Designing a nanobody against argininosuccinate lyase

The target is a Rhodobacterales protein annotated as argininosuccinate lyase, possibly just one domain of it.

Target sequence: MKIELSALAALLAIAASGPAIAQERWVYVHNQGDLAIYTVQISHIDTPWPGPDLLGPTTIIQPGSYAFVEPRNHQDYCRFDVVIGYENGQDVTLWDLNLCELADIYVSESGATQVSY

Starting nanobody: QVQLQESGGGLVQAGGSLRLSCAASGSISSFYLVDWDRQAPGKQRELVATITDGGRTKYADSVKGRFTISRDNAKNTVYLQMNSLKPEDTAVYYCNAKHMSGYGEVDDYWGQGTQVTVSS

A model of the two together, with the target as the first chain:
Amino acid sequence: MKIELSALAALLAIAASGPAIAQERWVYVHNQGDLAIYTVQISHIDTPWPGPDLLGPTTIIQPGSYAFVEPRNHQDYCRFDVVIGYENGQDVTLWDLNLCELADIYVSESGATQVSY
Amino acid sequence: QVQLQESGGGLVQAGGSLRLSCAASGSISSFYLVDWDRQAPGKQRELVATITDGGRTKYADSVKGRFTISRDNAKNTVYLQMNSLKPEDTAVYYCNAKHMSGYGEVDDYWGQGTQVTVSS
């Protein structure tokens, strides 16, 4: 295959691709409490409201279980707030999480939280 | 007891490529995350890349666009394709697999590591 100068530049750009191929913002939410998690909302730290429920109408996170979630609109943003809604109406909020880096959120309704990569 | 064995490390010139393999003694499909980490002398261990059981990935900023993580469940193996290698990539590379144990706990399994050395 012949590689032109502009194709060579394109190949160099592909080989040296600029900022990463689409950054991922998925996360696993692990329920370490005694109450089921009914909702998970993820929003940019600059937005005034927590966004839509990402579990949807048929998914809950039972104690000892987990769910895979990701924000629906993240563009190039990495910093998010996460709101965990429980079956009894309590909420737990995790502020200012870097979802470009972390992979796991561990949470209970007592407010105890941990994250890991 | 699952065991992980890394291979594919070695000495390579800057700009070169290596492909690391992490072979598991058991079914790798039982792990919800498999990571490649690295540790250079005198530095903290850092995440390089991660892959879920569904094939979703994340990368450290320092390797994005140069490294690709992939998995082959039929072969119980996770790969790290490393292109455009730099002297800064010199480190011991470790495979880590995460398994959900009961009651919301996560168990980690680590390989012994494989040395990657990139000469200028």
């Amino acid at each position: 295959m012949k590689i032109e100068l502009s194709a060579l530049a394109a190949l160099l750009a592909i080989a040296a691709s600029g900022p990463a191929i689409a950054q991922e913002r998925w996360v696993y939410v692990h329920n370490q409490g005694d109450l089921a998690i009914y909702t998970v909302q993820i929003s940019h730290i600059d937005t005034p409201w927590p966004g839509p429920d990402l579990l949807g109408p048929t998914t809950i996170i039972q104690p000892g279980s987990y769910a895979f979630v990701e924000p629906r609109n993240h563009q190039d943003y990495c910093r998010f707030d996460v709101v965990i809604g429980y079956e009894n109406g309590q909420d737990v909020t995790l502020w200012d999480l870097n979802l470009c880096e972390l992979a796991d959120i561990y949470v209970s309704e007592s407010g105890a939280t941990q994250v890991s990569y | 007891q699952v065991q992980l064995q890394e291979s594919g490390g070695g000495l390579v010139q800057a700009g070169g490529s290596l492909r690391l393999s992490c072979a598991a003694s058991g079914s790798i499909s039982s792990f919800y995350l498999v990571d490649w980490d690295r540790q250079a002398p005198g530095k903290q261990r850092e995440l390089v890349a991660t892959i879920t059981d569904g094939g979703r990935t994340k990368y450290a900023d320092s390797v994005k666009g140069r490294f690709t993580i992939s998995r082959d469940n039929a072969k119980n193996t996770v790969y790290l394709q490393m292109n455009s290698l730099k002297p800064e990539d010199t480190a011991v590379y470790y495979c880590n697999a995460k398994h959900m144990s009961g009651y919301g706990e996560v168990d980690d399994y680590w390989g012994q590591g494989t040395q990657v050395t990139v000469s200028s």

The site spans strands bearing Tyr28, His30, Tyr66 and Asp104, and loops bearing Glu24, Trp26 and Glu70. Every structure and binding verdict here comes from computation, not experiment. Numbering is sequential along each chain, without an antibody scheme. Replacements are always in the nanobody, and each design is built on and compared with the incumbent, the best so far.

1. Q: Is Tyr32Arg/Tyr103Leu predicted to improve binding, or is it a liability? A: It's a major liability, and the starting design stays. The nanobody's Tyr32, in CDR1, lies against target Tyr28 and His30 and hydrogen-bonds to Asp104, while its Tyr103 only grazes the target. The variant has no reliable placement; losing the better-connected ring is the likelier cause.

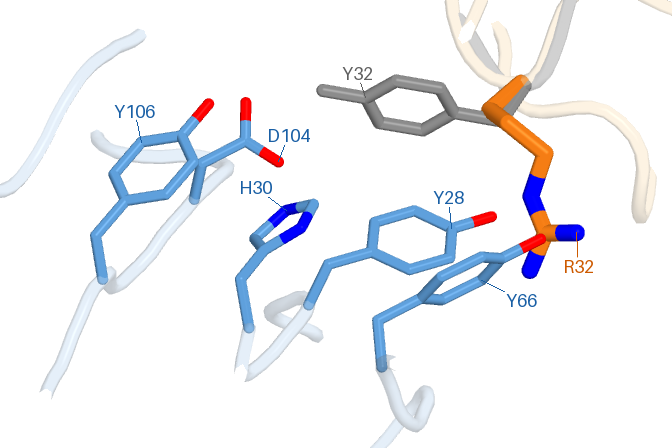
Tyr32Arg overlaid on the earlier pose near target Tyr28, His30 and Asp104, with the old side chain gray, the new orange and target residues blue. Here and below, any dashes link polar atoms that lie close in one sampled model; a bond that most other predictions lack is treated as absent in the text.

2. Q: Can Thr57Val/Lys98Arg/Met100Phe/Tyr103Lys be regarded as beneficial for predicted engagement? A: Yes, and it becomes the incumbent. In CDR3, Lys98 hardly reaches the target, whereas Arg98 salt-bridges target Asp104 and hydrogen-bonds to Ser116 and the Tyr117 backbone. Phe100 keeps methionine's contacts with target His30 and Tyr66 and adds Tyr28. Positions 57 and 103 interact as before. Arginine's branched tip and a ring among rings both plausibly contribute.

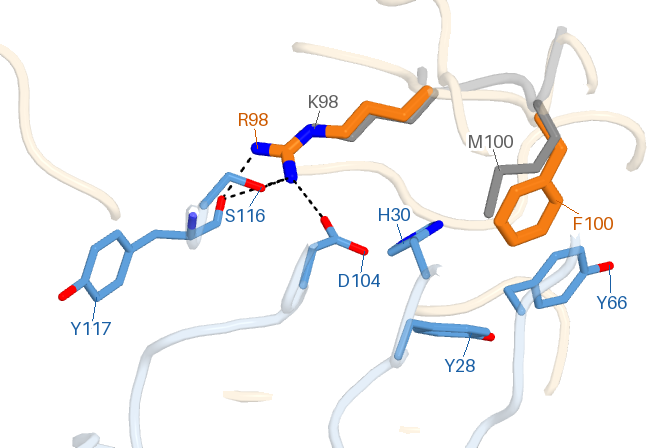
Met100Phe and Lys98Arg with target Tyr28, His30, Tyr66 and Asp104.

3. Q: Does Thr52Asn/His99Lys give the target a stronger predicted partner than the incumbent? A: Yes, a stronger one, which is carried forward. In CDR2, Thr52 rests on target Trp26; Asn52 instead hydrogen-bonds to Tyr28. Position 99 makes no lasting contact either way, so the new bond may be what outweighs a few contacts lost elsewhere.

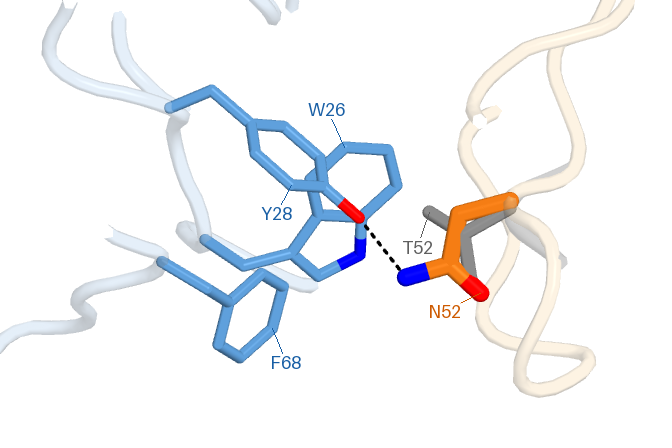
Thr52Asn with target Trp26, Tyr28 and Phe68.

4. Q: Does Tyr59Asp/Arg98His help or hurt modelled binding? A: It hurts badly, and no dependable pose emerges. Histidine, shorter and mostly uncharged, probably cannot reproduce Arg98's salt bridge to target Asp104. The nanobody's Tyr59 has no stable contact to lose, though an added acid may suit this acidic site poorly.

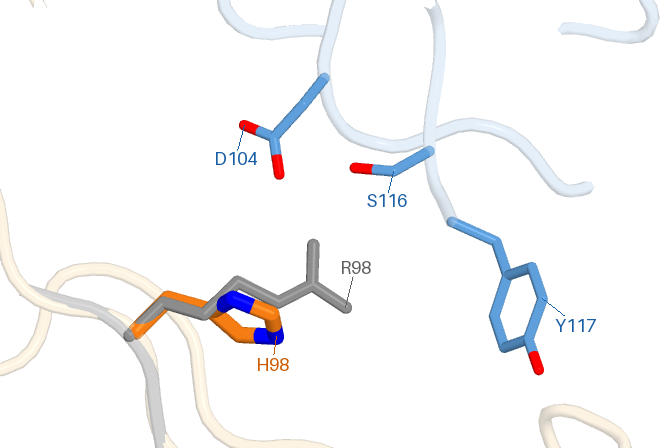
Arg98His overlaid on the earlier pose near target Asp104, Ser116 and Tyr117.

5. Q: Is Tyr32Asn/Leu33Arg/Gly104Trp/Glu105Ser a predicted improvement or a liability? A: It's a liability. Arg33 gives up leucine's contact with target Trp26 but gains a salt bridge to Asp104. Asn32 trades tyrosine's hold on target Tyr28 and Asp104 for a hydrogen bond to Tyr66. Trp104 loses glycine's backbone bonds to target Gln32 and Gly64, and Ser105 makes no steady contact. The losses apparently outweigh the gains.

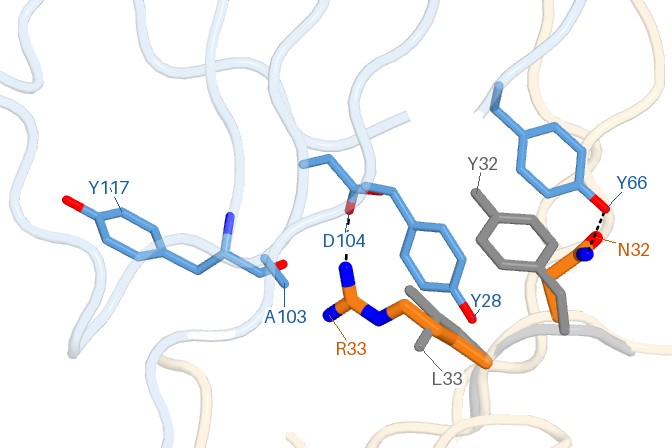
Leu33Arg and Tyr32Asn, old binder overlaid on the new pose, near target Tyr28, Tyr66 and Asp104.

6. Q: Is Arg56Tyr/Phe100Ile expected to benefit engagement? A: No, it is detrimental. Tyr56 lies against target Gln23, Trp26 and Phe68 but forfeits arginine's salt bridges to Glu24 and Glu70. Of phenylalanine's three aromatic partners on the target, Ile100 retains only Tyr66. Either loss could be responsible.

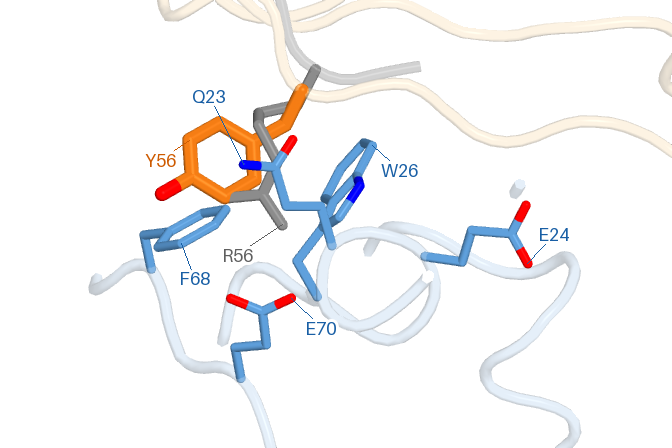
Arg56Tyr with target Glu24, Trp26, Phe68 and Glu70.

7. Q: Does Thr50Ser/Asp53Phe/Arg56Lys/Gly102Pro make a stronger predicted partner? A: No, a far weaker one, with no trustworthy placement. In the incumbent, Thr50 and Arg56 both touch target Trp26, while Asp53 and Gly102 are peripheral. Lysine keeps the charge but may not span two target glutamates, and proline could distort CDR3.

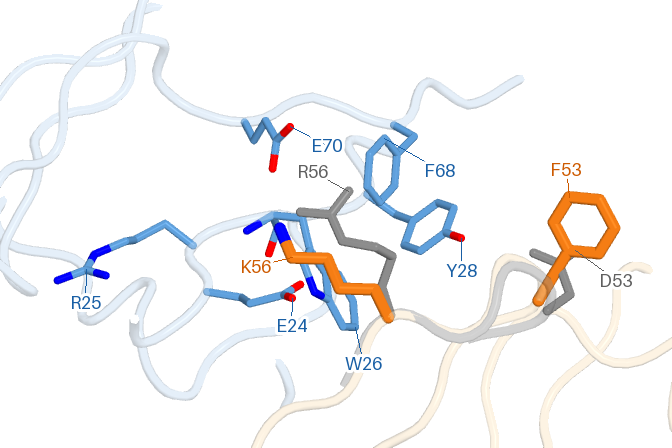
Arg56Lys and Asp53Phe overlaid on the earlier pose near target Glu24, Tyr28 and Glu70.

8. Q: Does Asp35Met/Gly104Phe help or hurt predicted binding? A: It hurts greatly, leaving the pose uncertain. The nanobody's Asp35 only brushes the target, but its Gly104 bonds through the backbone to target Gln32 and Gly64. Such a close approach may leave no room for a side chain.

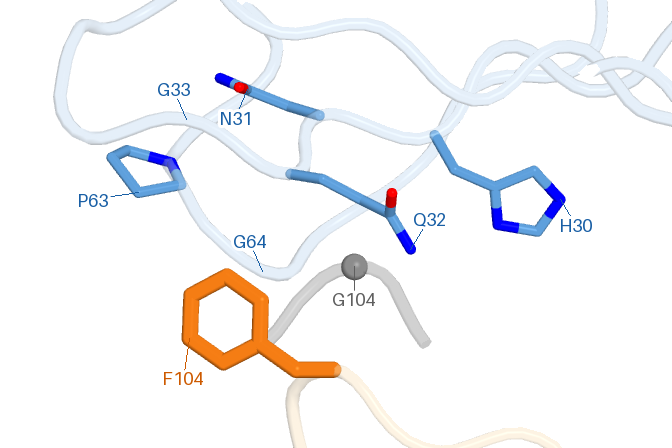
Gly104Phe with target His30, Gln32 and Gly64.

9. Q: Should Tyr32Gln/Arg56Ile/Val57Ser/Tyr59Phe improve modelled binding, or be a liability? A: It's a severe liability, and the nanobody finds no convincing position. Val57 and Tyr59 contribute little direct contact, so suspicion falls on losing Tyr32's ring against target Tyr28 and Arg56's charge beside Glu24 and Glu70.

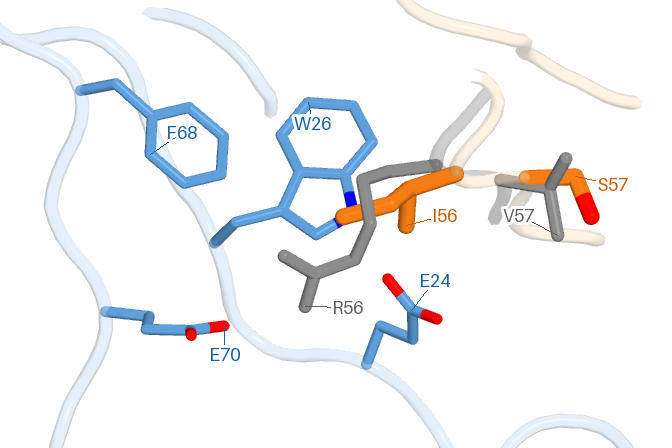
Arg56Ile and Val57Ser overlaid on the earlier pose near target Glu24, Trp26 and Glu70.

10. Q: Can Arg56His/Arg98Thr/Phe100Tyr/Gly104Asn be considered beneficial for computed engagement? A: No, it is highly detrimental, with no credible pose. Both arginines that pair with target acids disappear, and the backbone-bonding glycine gains a side chain. Amid so much change, the conservative Phe100Tyr cannot be judged.

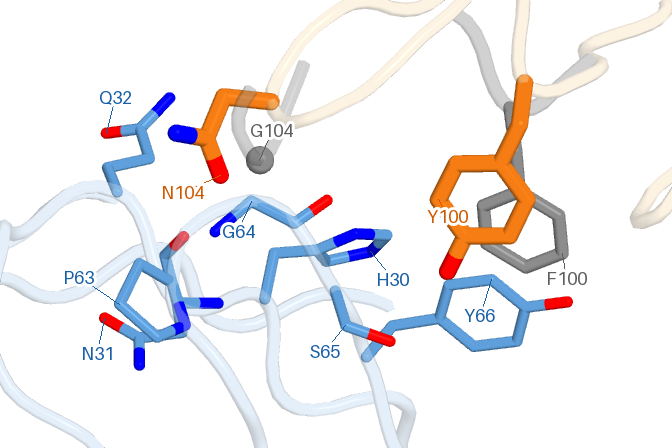
Gly104Asn and Phe100Tyr overlaid on the earlier pose near target His30, Gln32, Gly64 and Tyr66.

11. Q: Is Gly102Ile/Gly104Gln predicted to give the target a stronger partner? A: No, a much weaker one. Gln104 touches target Gln32 and bonds to its backbone, but the backbone bonds from nanobody positions 103 and 104 to target Gly64 vanish. Ile102 loses glycine's faint contact there. The loop may need its glycines to lie close.

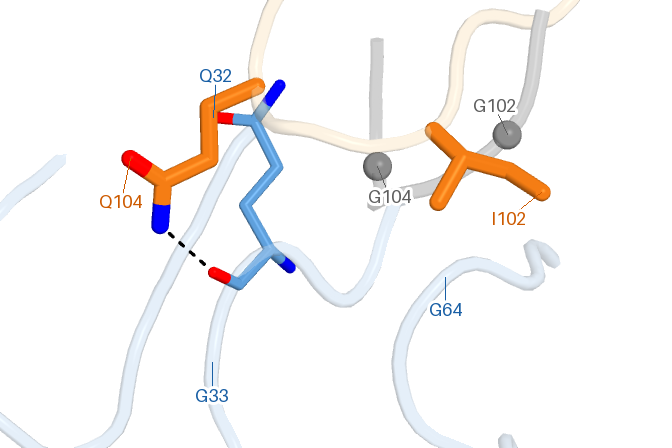
Gly104Gln and Gly102Ile, old binder overlaid on the new pose, near target Gln32 and Gly64.

12. Q: Is Leu33Ala/Phe100Met/Lys103Tyr/Val106Pro expected to help or hurt? A: It hurts heavily, and no reliable complex results. Leu33, Phe100 and Val106 together cover target Trp26, Tyr28, His30, Tyr66 and Tyr106. Met100 and Tyr103 both occur in the starting design, so trimming position 33 or stiffening 106 may add to the damage.

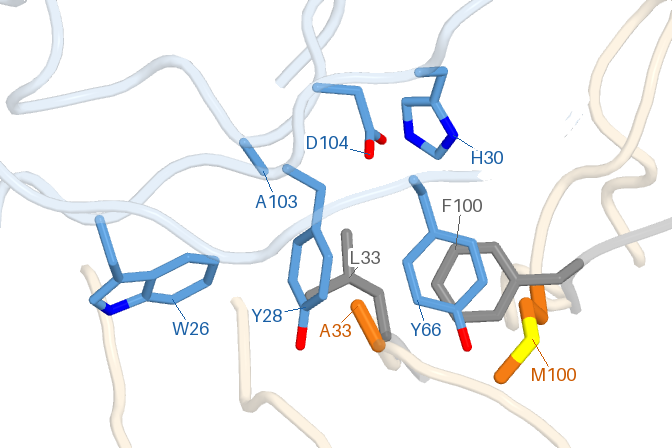
Phe100Met and Leu33Ala overlaid on the earlier pose near target Trp26, Tyr28, His30 and Tyr66.

13. Q: Does Val57Ala/Phe100Asp improve predicted binding, or is it a liability? A: It's a liability. Ala57 skims the target just as valine does, but Asp100 keeps only target Tyr66, losing Tyr28 and His30. A small acid is probably a poor substitute for a ring on this aromatic patch.

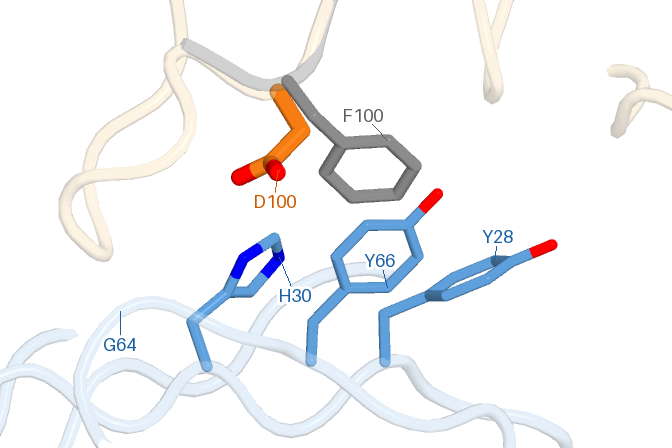
Phe100Asp with target Tyr28, His30 and Tyr66.

14. Q: Is Leu33Arg/Ser101Ala beneficial for modelled engagement? A: Yes, and it takes over as incumbent. Arg33 preserves leucine's contacts with target Trp26 and Tyr28, adds Ala103, salt-bridges Asp104 and hydrogen-bonds to the Tyr117 backbone. Position 101 has no steady contact before or after, making arginine the likely contributor. This suggests that design 5 suffers from its other replacements.

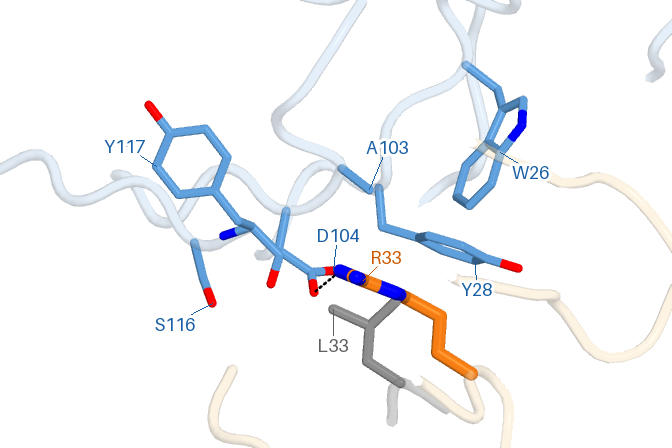
Leu33Arg with target Trp26, Tyr28, Asp104 and Tyr117.

15. Q: Does Arg33Asn/Glu105Tyr offer a stronger predicted partner than the incumbent? A: No, a far weaker one, without a settled pose. The nanobody's Glu105 scarcely meets the target, whereas short, neutral Asn33 presumably supplies neither arginine's charge at target Asp104 nor its packing against Trp26.

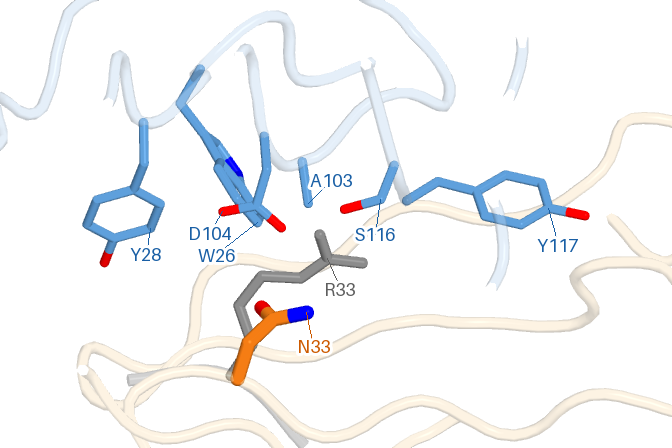
Arg33Asn with target Trp26, Tyr28 and Asp104.

16. Q: Does Asp35Ser/Asp108Glu help or hurt computed binding? A: It helps, and both replacements are kept. Asp35 only brushes target Tyr117, and neither new residue makes steady contact, so their own contacts don't explain the gain. Elsewhere, nanobody Leu47, Lys58 and Asp61 pick up target Glu101, while Arg33 leaves Tyr28. Removing a negative charge near an acidic surface might contribute.

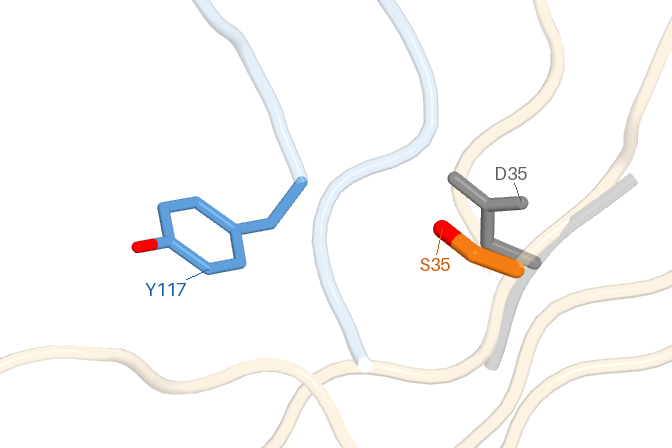
Asp35Ser with target Tyr117.

17. Q: Is Tyr32Ile/Thr50Trp/Tyr59Asn/Val106Asn a predicted gain or a liability? A: It's a large liability. The nanobody adopts a different pose, with Ile32 against target Val83 and Asp91, Trp50 against Tyr38, and Asn106 against Trp95. Their former contacts with target Tyr28, Asp104, Trp26 and Tyr106 are gone, perhaps partly because tryptophan crowds the space threonine fills.

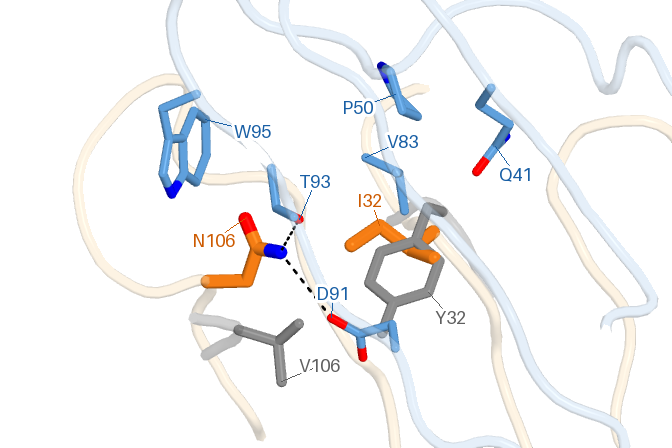
Tyr32Ile and Val106Asn, old binder overlaid on the new pose, near target Val83, Asp91 and Trp95.

18. Q: Can Tyr32Asp/Asp53Ser/Phe100Trp/Gly102Asp be expected to benefit engagement? A: No, it is strongly detrimental. Trp100 retains phenylalanine's three partners, but Asp32 loses tyrosine's contacts with target Tyr28 and Asp104, and may repel the latter. Ser53 and Asp102 lose marginal contacts, and the nanobody's Gly104 no longer bonds to target Gln32.

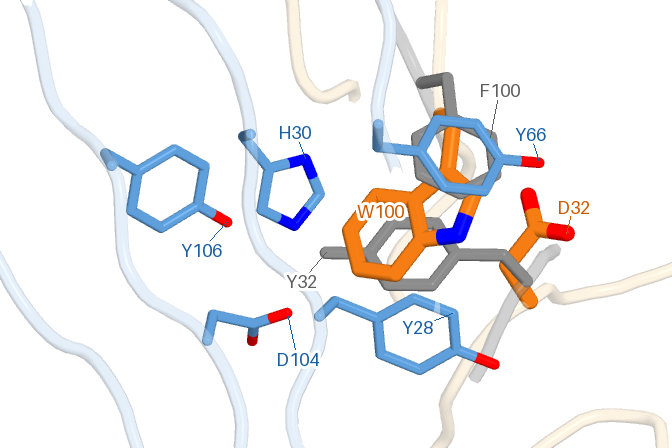
Phe100Trp and Tyr32Asp with target Tyr28, His30, Tyr66 and Asp104.

Design 16 is the best overall, combining the replacements from designs 2, 3, 14 and 16. Its modelled interface is confident, and its predicted binding is far better than at the start.

Final sequence: QVQLQESGGGLVQAGGSLRLSCAASGSISSFYRVSWDRQAPGKQRELVATINDGGRVKYADSVKGRFTISRDNAKNTVYLQMNSLKPEDTAVYYCNARKFAGKGEVDEYWGQGTQVTVSS

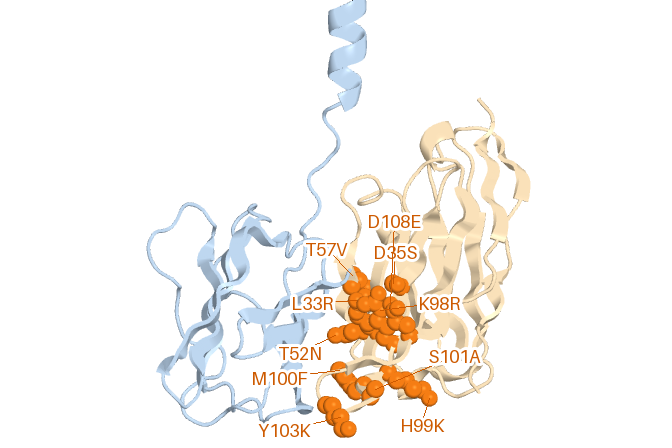
The final complex, with the target pale blue, the nanobody pale orange and side chains that differ from the start as orange spheres.

The predictions favor positive charge opposite the target's acids: nanobody Arg33 and Arg98 at Asp104, and Arg56 at Glu24 and Glu70. On the aromatic surface they favor Tyr32 against target Tyr28, Phe100 across Tyr28, His30 and Tyr66, and Asn52 bonding to Tyr28. Compact Thr50 and Val106 rest on target Trp26 and Tyr106. The nanobody's Lys58, never varied, bonds to the target backbone at Trp26, Leu99 and Leu102, while its Gly104 lets CDR3 meet Gln32 and Gly64.

Because replacements always come in groups, individual preferences remain inferences. Still, the predictions argue against removing those arginines, replacing the rings at nanobody positions 32 and 100 with smaller or acidic side chains, or putting a side chain on its Gly104.